Engineer: The surface this binder covers is a mostly helical patch of a Barstar (barnase inhibitor) domain-containing protein from Chryseobacterium, with aromatic and charged side chains and flanking loops. The binder is a 78-residue minibinder.

The target sequence: MDKSKRVSKSSGYETNNEINEKNIWKSFKKDELQGWLVYALHAHNPKINRENISIQIDGNEFHSLDGFFCTLGEEIHGVSGYFGRSLYALYDCLREDFGVKSISELNWINHKRSKKILKTKFIQIVQIFEDHNIKVLLN

The starting binder: MDLKTLKRLLREGYAIYNAVVSGEFTLEQAEEAIEAYRQAHPDDPQVQYLLDIHERKVRQVAASLAEGVTPEEIERYI

The two are predicted to dock like this:
């Protein structure tokens, strides 16, 4: 019994085979999150250095440091976006213009939850952003 | 590609990557492991794309190690 399938919406020889579901990582366990961050780095190359962007991070959207990085990467670069997987990598992404020349402001909403989850890493992340002249708003 | 297959290939691709970083696998061993996954999914272009990414990452790591970059320095980029 052959159910008809819809014809592909994209061209066969130019089909984008990337994973295009925002927040797909939210269902991932720890080793899947690590694999996702490695995939995201190698799947996405930043194409345009944007200037003076504002970003928002919601502390309710992640439950671990890896989840923070998945959230951040998708906020900055969209679906499957990458912007570091460690504090060192974050520092380098900000220093090396990794698709973003400058960020003017980070609005971190529900930050108290982030502080509880990330502990000392929360303070270190805020400091990394401030060291790169990014105004961090904690809400 | 379904979500179960994606999750499995992310886990197992990460394990292969770590094996190269640690020196447990040579590049050739990593590429053989990836090839086994290619053969298991011959008609899924999305899986083949994911495996192309896994192969790119292990080739990059192996090249970096050959140049004397340490595992700690490599983790800086991933």
């Amino acid at each position: 019994m052959d159910k008809s399938k819809r014809v592909s919406k994209s061209s066969g020889y130019e089909t984008n085979n990337e994973i295009n579901e925002k927040n797909i990582w939210k269902s991932f366990k720890k080793d899947e999150l690590q694999g996702w961050l490695v995939y995201a780095l190698h799947a996405h190359n930043p194409k345009i250095n944007r200037e003076n962007i504002s970003i928002q991070i919601d502390g309710n959207e992640f439950h671990s440091l890896d989840g923070f990085f998945c959230t951040l990467g998708e906020e900055i670069h969209g679906v499957s976006g990458y912007f570091g997987r460690s504090l060192y990598a974050l520092y380098d992404c900000l220093r090396e213009d990794f698709g973003v020349k400058s960020i003017s402001e980070l609005n971190w909403i529900n930050h108290k939850r982030s502080k509880k989850i990330l502990k000392t890493k929360f303070i270190q992340i805020v400091q990394i952003f401030e060291d790169h002249n990014i105004k961090v708003l904690l809400n | 590609m379904d979500l179960k297959t994606l999750k499995r290939l992310l886990r197992e691709g990460y394990a292969i990557y770590n094996a190269v970083v640690s020196g447990e696998f040579t590049l050739e061993q990593a590429e053989e492991a990836i090839e086994a996954y290619r053969q298991a999914h011959p008609d899924d272009p999305q899986v083949q794309y994911l495996l192309d990414i896994h192969e790119r990452k292990v080739r990059q790591v192996a090249a970096s190690l050959a140049e004397g970059v340490t595992p700690e320095e490599i983790e800086r980029y991933i």

How do they meet?

Analyst: Binder helix 1 lies along target F28, E32, G35 and W36, helix 3 covers target Y39 and H42, and the binder's C-terminal end reaches target R85 and Y88. All structures and binding effects here are model predictions, so experiments might show something different.

Engineer: Does the replacement Y14→R in helix 1 hurt the binder's binding?

Analyst: Yes, it is predicted to hurt, so the start remains the running best. Binder Y14 hydrogen-bonds to target Q34 and rests against G35 and V38. Arginine keeps the bond but leaves G35 and V38, and sits near target R85. Lost packing and repulsion between positive charges are both plausible costs.

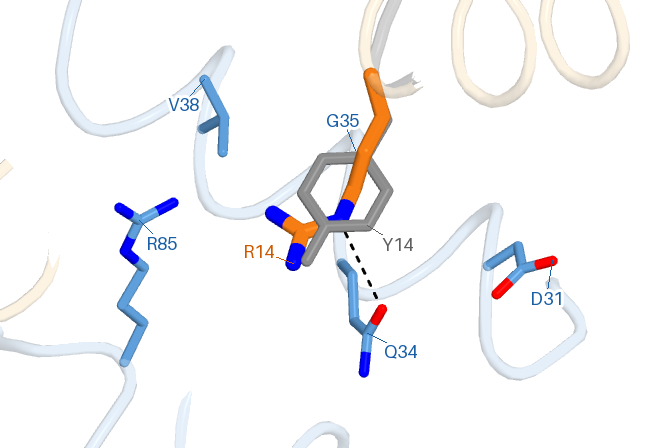
Y14→R near target Q34, G35, V38 and R85, with the old side chain gray, the new one orange and target residues blue. Dashes in these pictures mark polar contacts in a single prediction; the text follows the consensus of the predictions, so the two can differ.

Engineer: Would the R11→N/I74→Q mutant be preferred over the running best?

Analyst: No; neither is predicted to bind better, so it is set aside. In helix 1, binder R11 forms a salt bridge with target E32, whereas the shorter, neutral asparagine only grazes D31 and E32. In helix 4, I74 has no steady partner and glutamine just brushes target R85. The salt bridge seems dispensable, at least in this pairing.

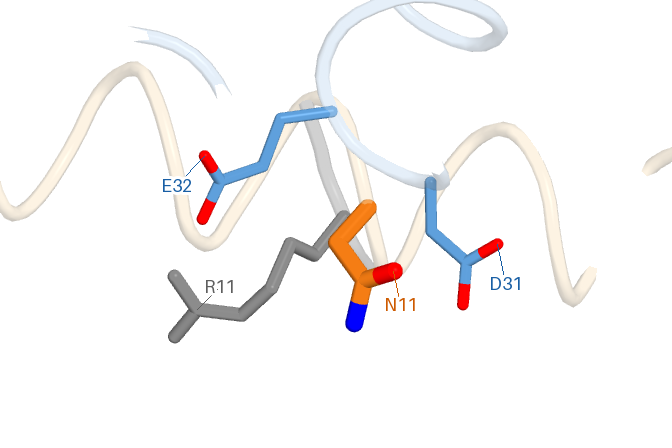
R11→N beside target D31 and E32.

Engineer: Should Q60→L in helix 3 be considered a gain-of-binding mutant?

Analyst: No, its computed effect is neutral, and Q60 stays. Leucine cannot make glutamine's hydrogen bond to target H42. Elsewhere, binder R76 gains a backbone hydrogen bond to target S86 while binder I78 leaves target L41, so small changes may cancel.

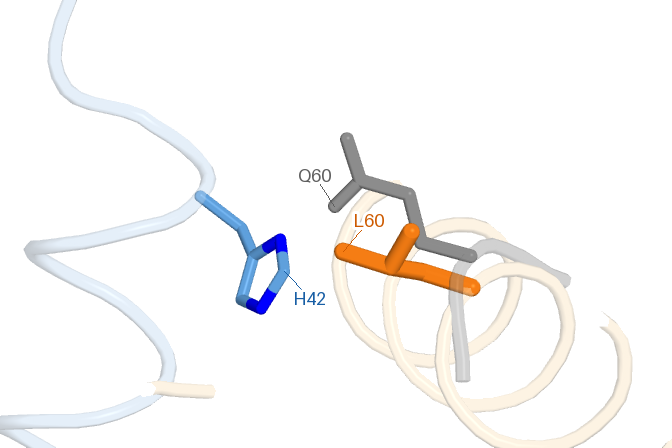
Q60→L beside target H42.

Engineer: If the running best acquires E75→Q, which direction would binding move?

Analyst: Probably nowhere; the prediction stays flat and E75 is retained. Both side chains only skim target R85 from helix 4, which suggests the negative charge contributes little there.

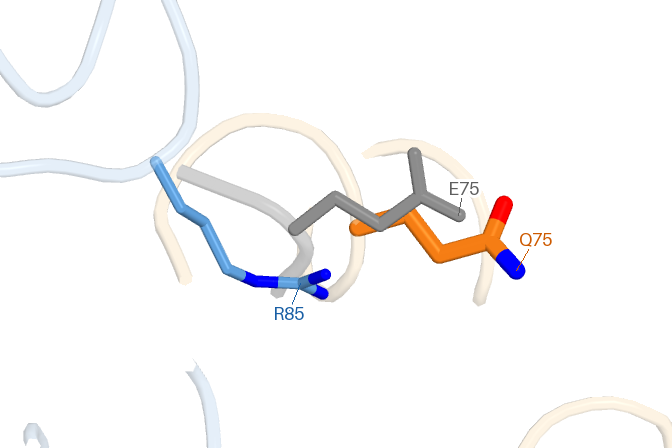
E75→Q near target R85.

Engineer: Does K7→R/K57→D hurt binding?

Analyst: No, it is predicted to help, and this mutant becomes the running best. In helix 1, arginine trades lysine's hydrogen bond to the target S27 backbone for a salt bridge with E32, staying against F28 but nearing positive K29. In helix 3, aspartate touches target V38 and H42 as lysine does, with a shorter chain and the opposite charge. This mutant alone cannot show which replacement matters.

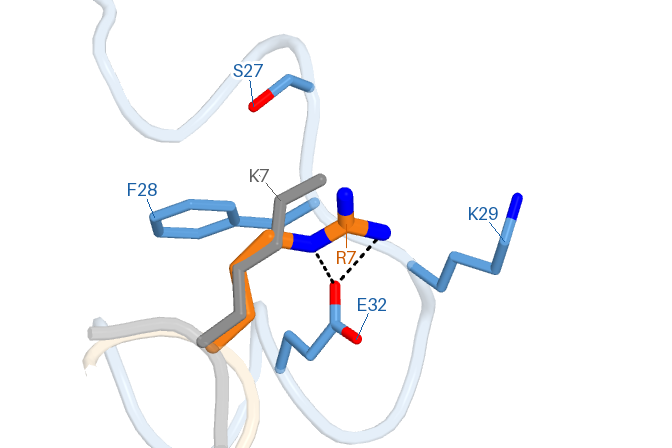
K7→R among target S27, F28, K29 and E32.

Engineer: Would the reversal R7→K be preferred over the new running best?

Analyst: No; the two are expected to bind about equally, so R7 stays. Lysine gives up the salt bridge to target E32 and recovers the bond to the S27 backbone. Since this mutant still carries D57, the previous gain probably comes from position 57.

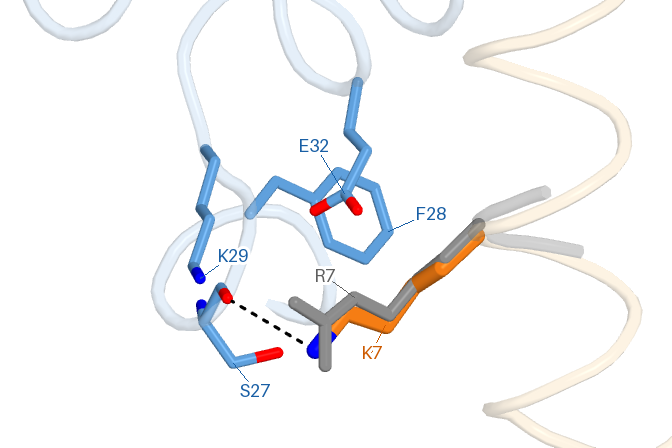
R7→K among target S27, F28, K29 and E32.

Engineer: Should L6→R/R7→M count as a gain of binding?

Analyst: No, it loses predicted binding and is dropped. Binder L6 in helix 1 nestles against target I19 and F28. The mutant docks differently, with R6 bonding to the target N17 backbone and M7 spreading from F28 to W36 and Y39, without the E32 salt bridge. Putting a charge in a hydrophobic spot may force the shift, but either replacement could be responsible.

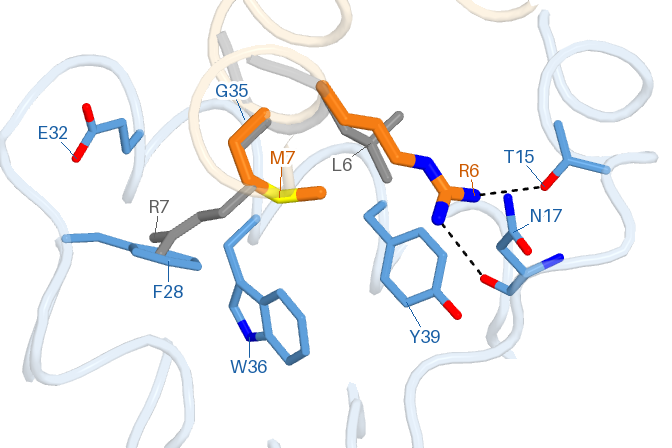
L6→R/R7→M with the old binder laid onto the new pose, near target N17, F28, E32, W36 and Y39.

Engineer: Suppose the running best acquires Y14→K/D57→K. Which way does binding go?

Analyst: Downward, the model predicts, so neither is kept. Binder Y14 here touches only target Q34; lysine adds G35 and V38 but brings positive charge close to R85. Position 57 still meets target V38 and H42. Both replacements add positive charge where it already looks unfavorable, though their shares cannot be separated.

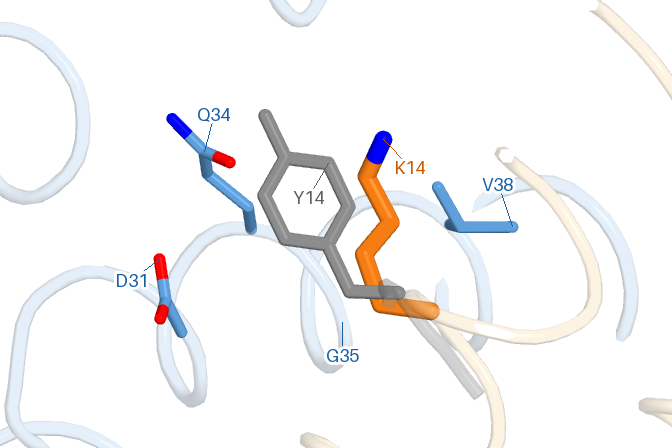
Y14→K beside target D31, Q34, G35 and V38.

Engineer: Does Y77→A in helix 4 hurt?

Analyst: No, modelled binding is essentially unchanged, and Y77 stays. The tyrosine ring leans on target Y88, while alanine scarcely reaches S86 and A89. Binder R56 also loses its bond to the target H42 backbone. Neither lost contact appears essential.

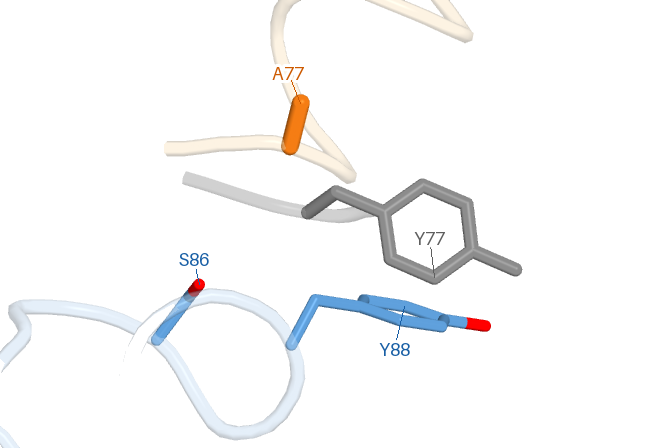
Y77→A near target S86 and Y88.

Engineer: Would R7→Y be preferred for engaging the target?

Analyst: No, the running best is predicted to bind far better and stands. Tyrosine still lies against target F28 and E32 and hydrogen-bonds to S27, but the E32 salt bridge goes. Lysine does well without that bridge, so its loss is not a sufficient explanation. More likely the site favors a flexible, positive side chain over a rigid, neutral ring.

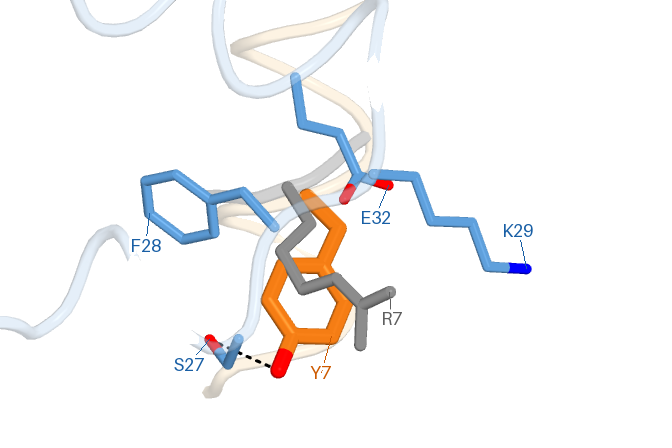
R7→Y among target S27, F28, K29 and E32.

Engineer: Is L10→F/Y17→W, both in helix 1, a gain-of-binding mutant?

Analyst: No, computed binding falls, and the pair is discarded. Binder L10 sits on target F28, G35 and W36, and phenylalanine adds I19, E32 and Y39. Either ring at position 17 hardly reaches target R85. Meanwhile binder M1 loses target I19 and binder L3 loses F28. Extra bulk may unseat the start of the helix, though neither replacement is isolated.

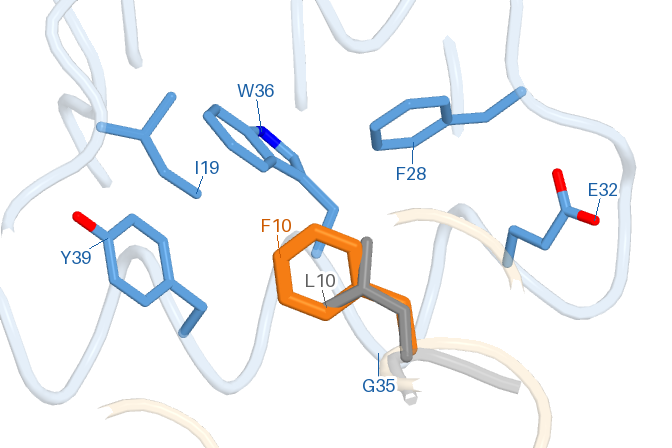
L10→F among target I19, F28, E32, G35, W36 and Y39.

Engineer: With L3→K, early in helix 1, where would binding move?

Analyst: Probably nowhere, according to the prediction, so L3 remains. Leucine touches target I24 and F28. Lysine keeps I24 and exchanges F28 for a salt bridge with target E21, apparently an even trade.

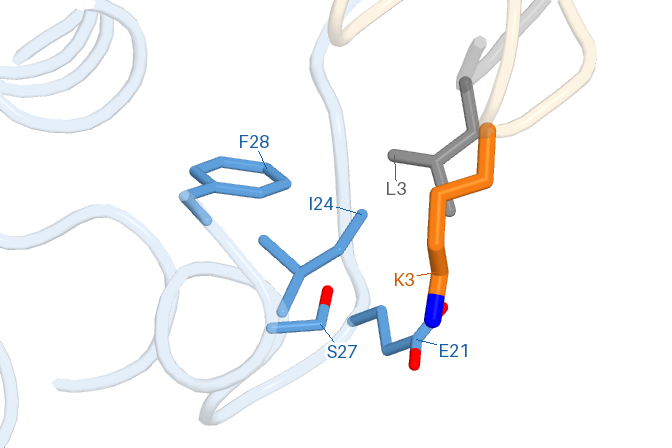
L3→K near target E21, I24, S27 and F28.

Engineer: Does Y14→L hurt binding?

Analyst: No, predicted binding holds steady, and Y14 is retained. Leucine keeps tyrosine's contact with target Q34 and adds D31. An aromatic ring thus seems optional, which points toward charge as the trouble with arginine here.

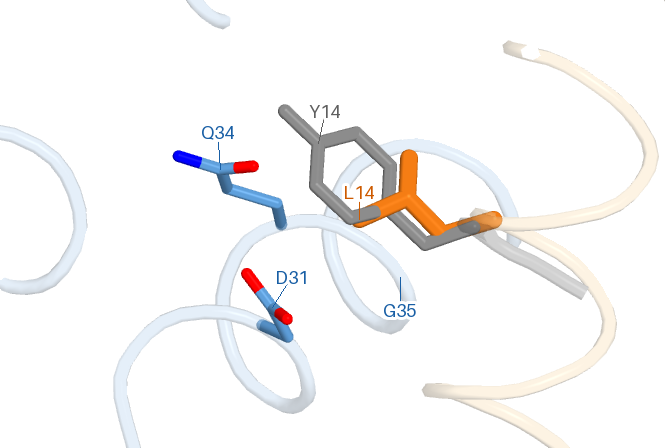
Y14→L beside target D31, Q34 and G35.

Engineer: Would V61→I in helix 3 be preferred over the running best?

Analyst: No; neither has a computed advantage, so V61 stays. Neither side chain makes steady contact with the target, leaving the extra carbon no obvious way to help.

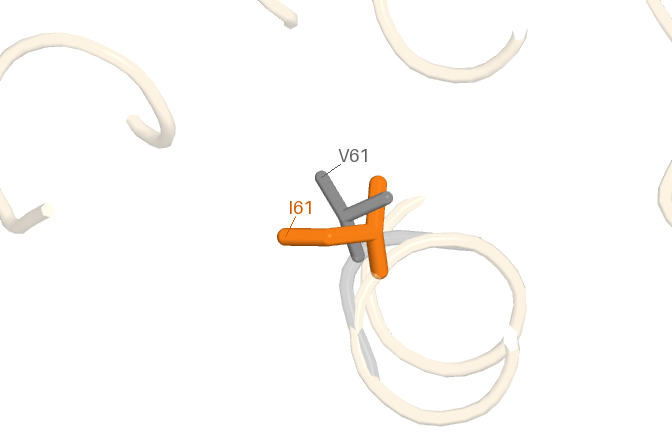
V61→I, with no target residue close enough to be drawn.

Engineer: Should L6→Y be considered a gain of binding?

Analyst: No, it shows a large predicted loss and is rejected. Leucine fits against target I19 and F28; tyrosine keeps I19 but leaves F28 for W36 and Y39. Binder M1 and Q46 also lose their packing against target I19 and N17, respectively. The larger, polar-tipped ring probably fits poorly where a compact hydrophobic side chain sits comfortably.

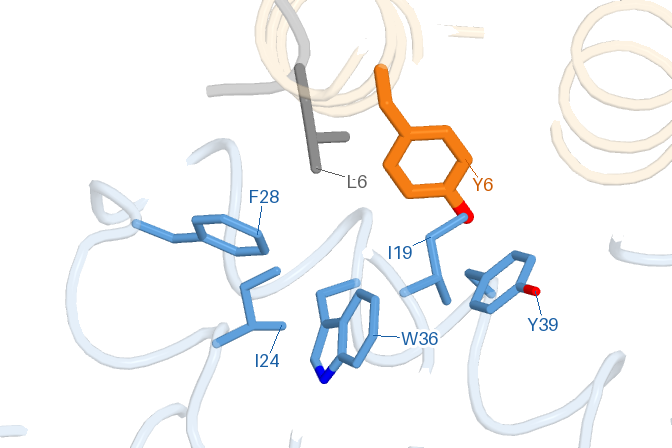
L6→Y among target I19, I24, F28, W36 and Y39.

Engineer: If the binder's last residue changes by I78→T, which direction does binding take?

Analyst: Upward, the model predicts, making this the running best. Isoleucine lies against target R85 and has a backbone hydrogen bond to S86; threonine makes a backbone bond to R85 instead. A smaller, polar residue may let the tail settle better against this target loop.

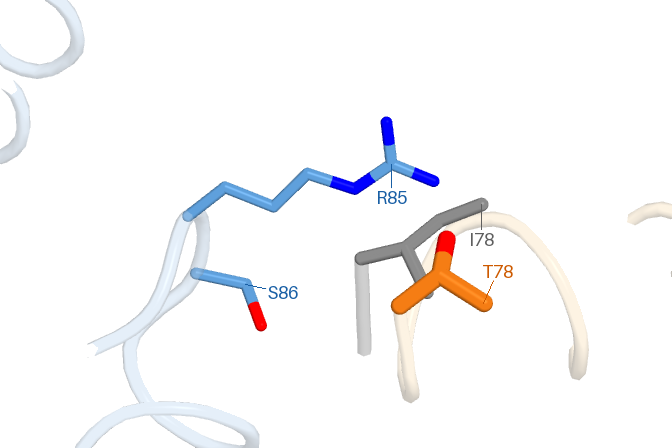
I78→T beside target R85 and S86.

Engineer: With T78 in place, does R7→K hurt?

Analyst: No, expected binding is again essentially unchanged, and R7 carries forward. Lysine swaps the salt bridge with target E32 for the S27 backbone bond, and both residues cover F28 and E32.

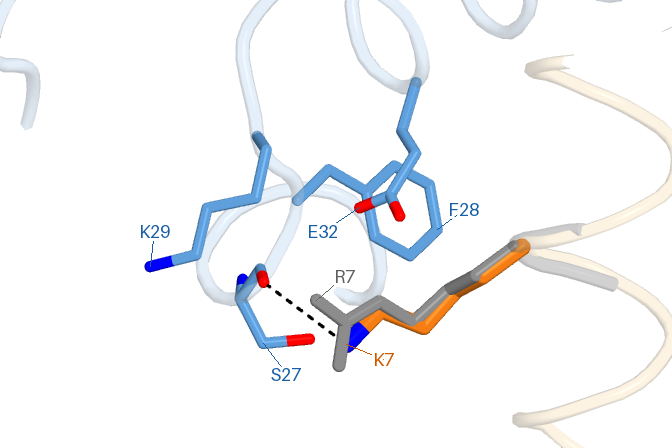
R7→K beside target S27, F28, K29 and E32.

Engineer: Would D57→G be preferred over the running best?

Analyst: Yes, it is predicted to bind better and takes over as the running best. Aspartate rests on target V38, whereas glycine only grazes H42. Binder Y14 and Y17 now reach V38, and Y14 also gains G35, although its bond to Q34 and a little packing elsewhere are lost. Glycine usually destabilizes helices, but here removing the side chain may let helix 1 close in. That fits the predicted order of lysine, then aspartate, then glycine, improving as size falls.

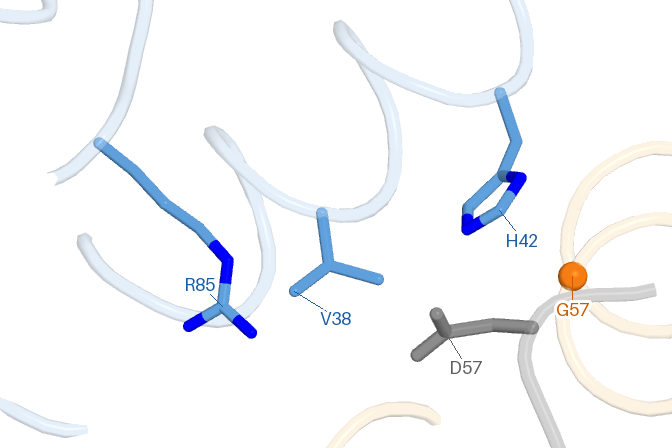
D57→G near target V38, H42 and R85.

Engineer: Does Y14→H qualify as a gain of binding?

Analyst: No, it is neutral in the model, so Y14 stays. Histidine keeps tyrosine's contacts with target Q34, G35 and V38, losing D31. Being mostly uncharged, it presumably avoids repelling target R85.

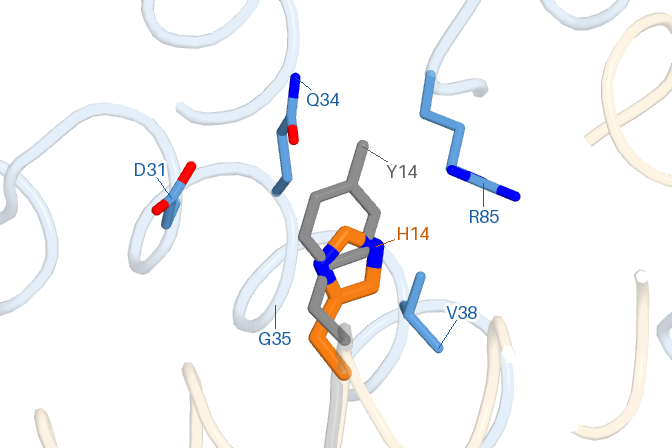
Y14→H near target D31, Q34, G35, V38 and R85.

Engineer: Which design is best overall?

Analyst: The one carrying K7→R/K57→G/I78→T relative to the start. It is predicted to bind far better, with a confidently modelled interface in which binder T78 touches target L41 and hydrogen-bonds to Y82 and R85.

Its sequence: MDLKTLRRLLREGYAIYNAVVSGEFTLEQAEEAIEAYRQAHPDDPQVQYLLDIHERGVRQVAASLAEGVTPEEIERYT

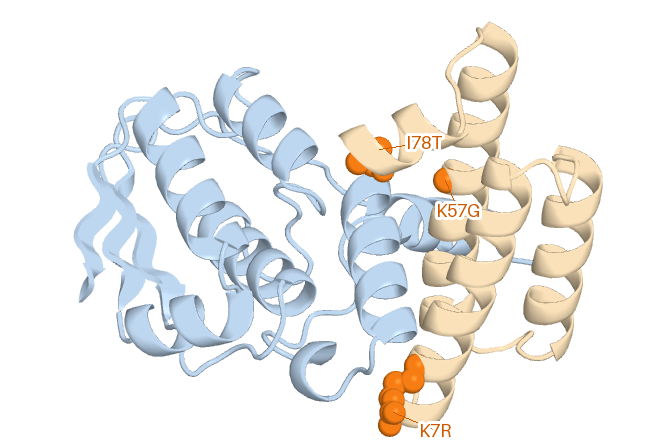
The whole final complex, with the target pale blue, the binder pale orange and side chains that differ from the start as orange spheres.

Engineer: So what does this target want from a binder?

Analyst: The predictions favor leucines at binder positions 6 and 10 against the hydrophobic patch of target I19, F28 and W36, with arginine or lysine at 7 beside target E32. Position 14 accepts tyrosine, leucine or histidine. Binder Y49, L50 and I53 cover target Y39, though no mutant probes them. The clearest predicted gains come from a minimal residue at 57, opposite target V38 and H42, and a small polar one at 78, by target R85. Positions 3, 60, 61, 75 and 77 tolerate the replacements tried.

The predictions argue most strongly against tyrosine at 6 or 7, and also against positive charge at 14 and lysine at 57. With less certainty, since the evidence comes from paired replacements, they discourage charge at 6 and added bulk at 10 and 17.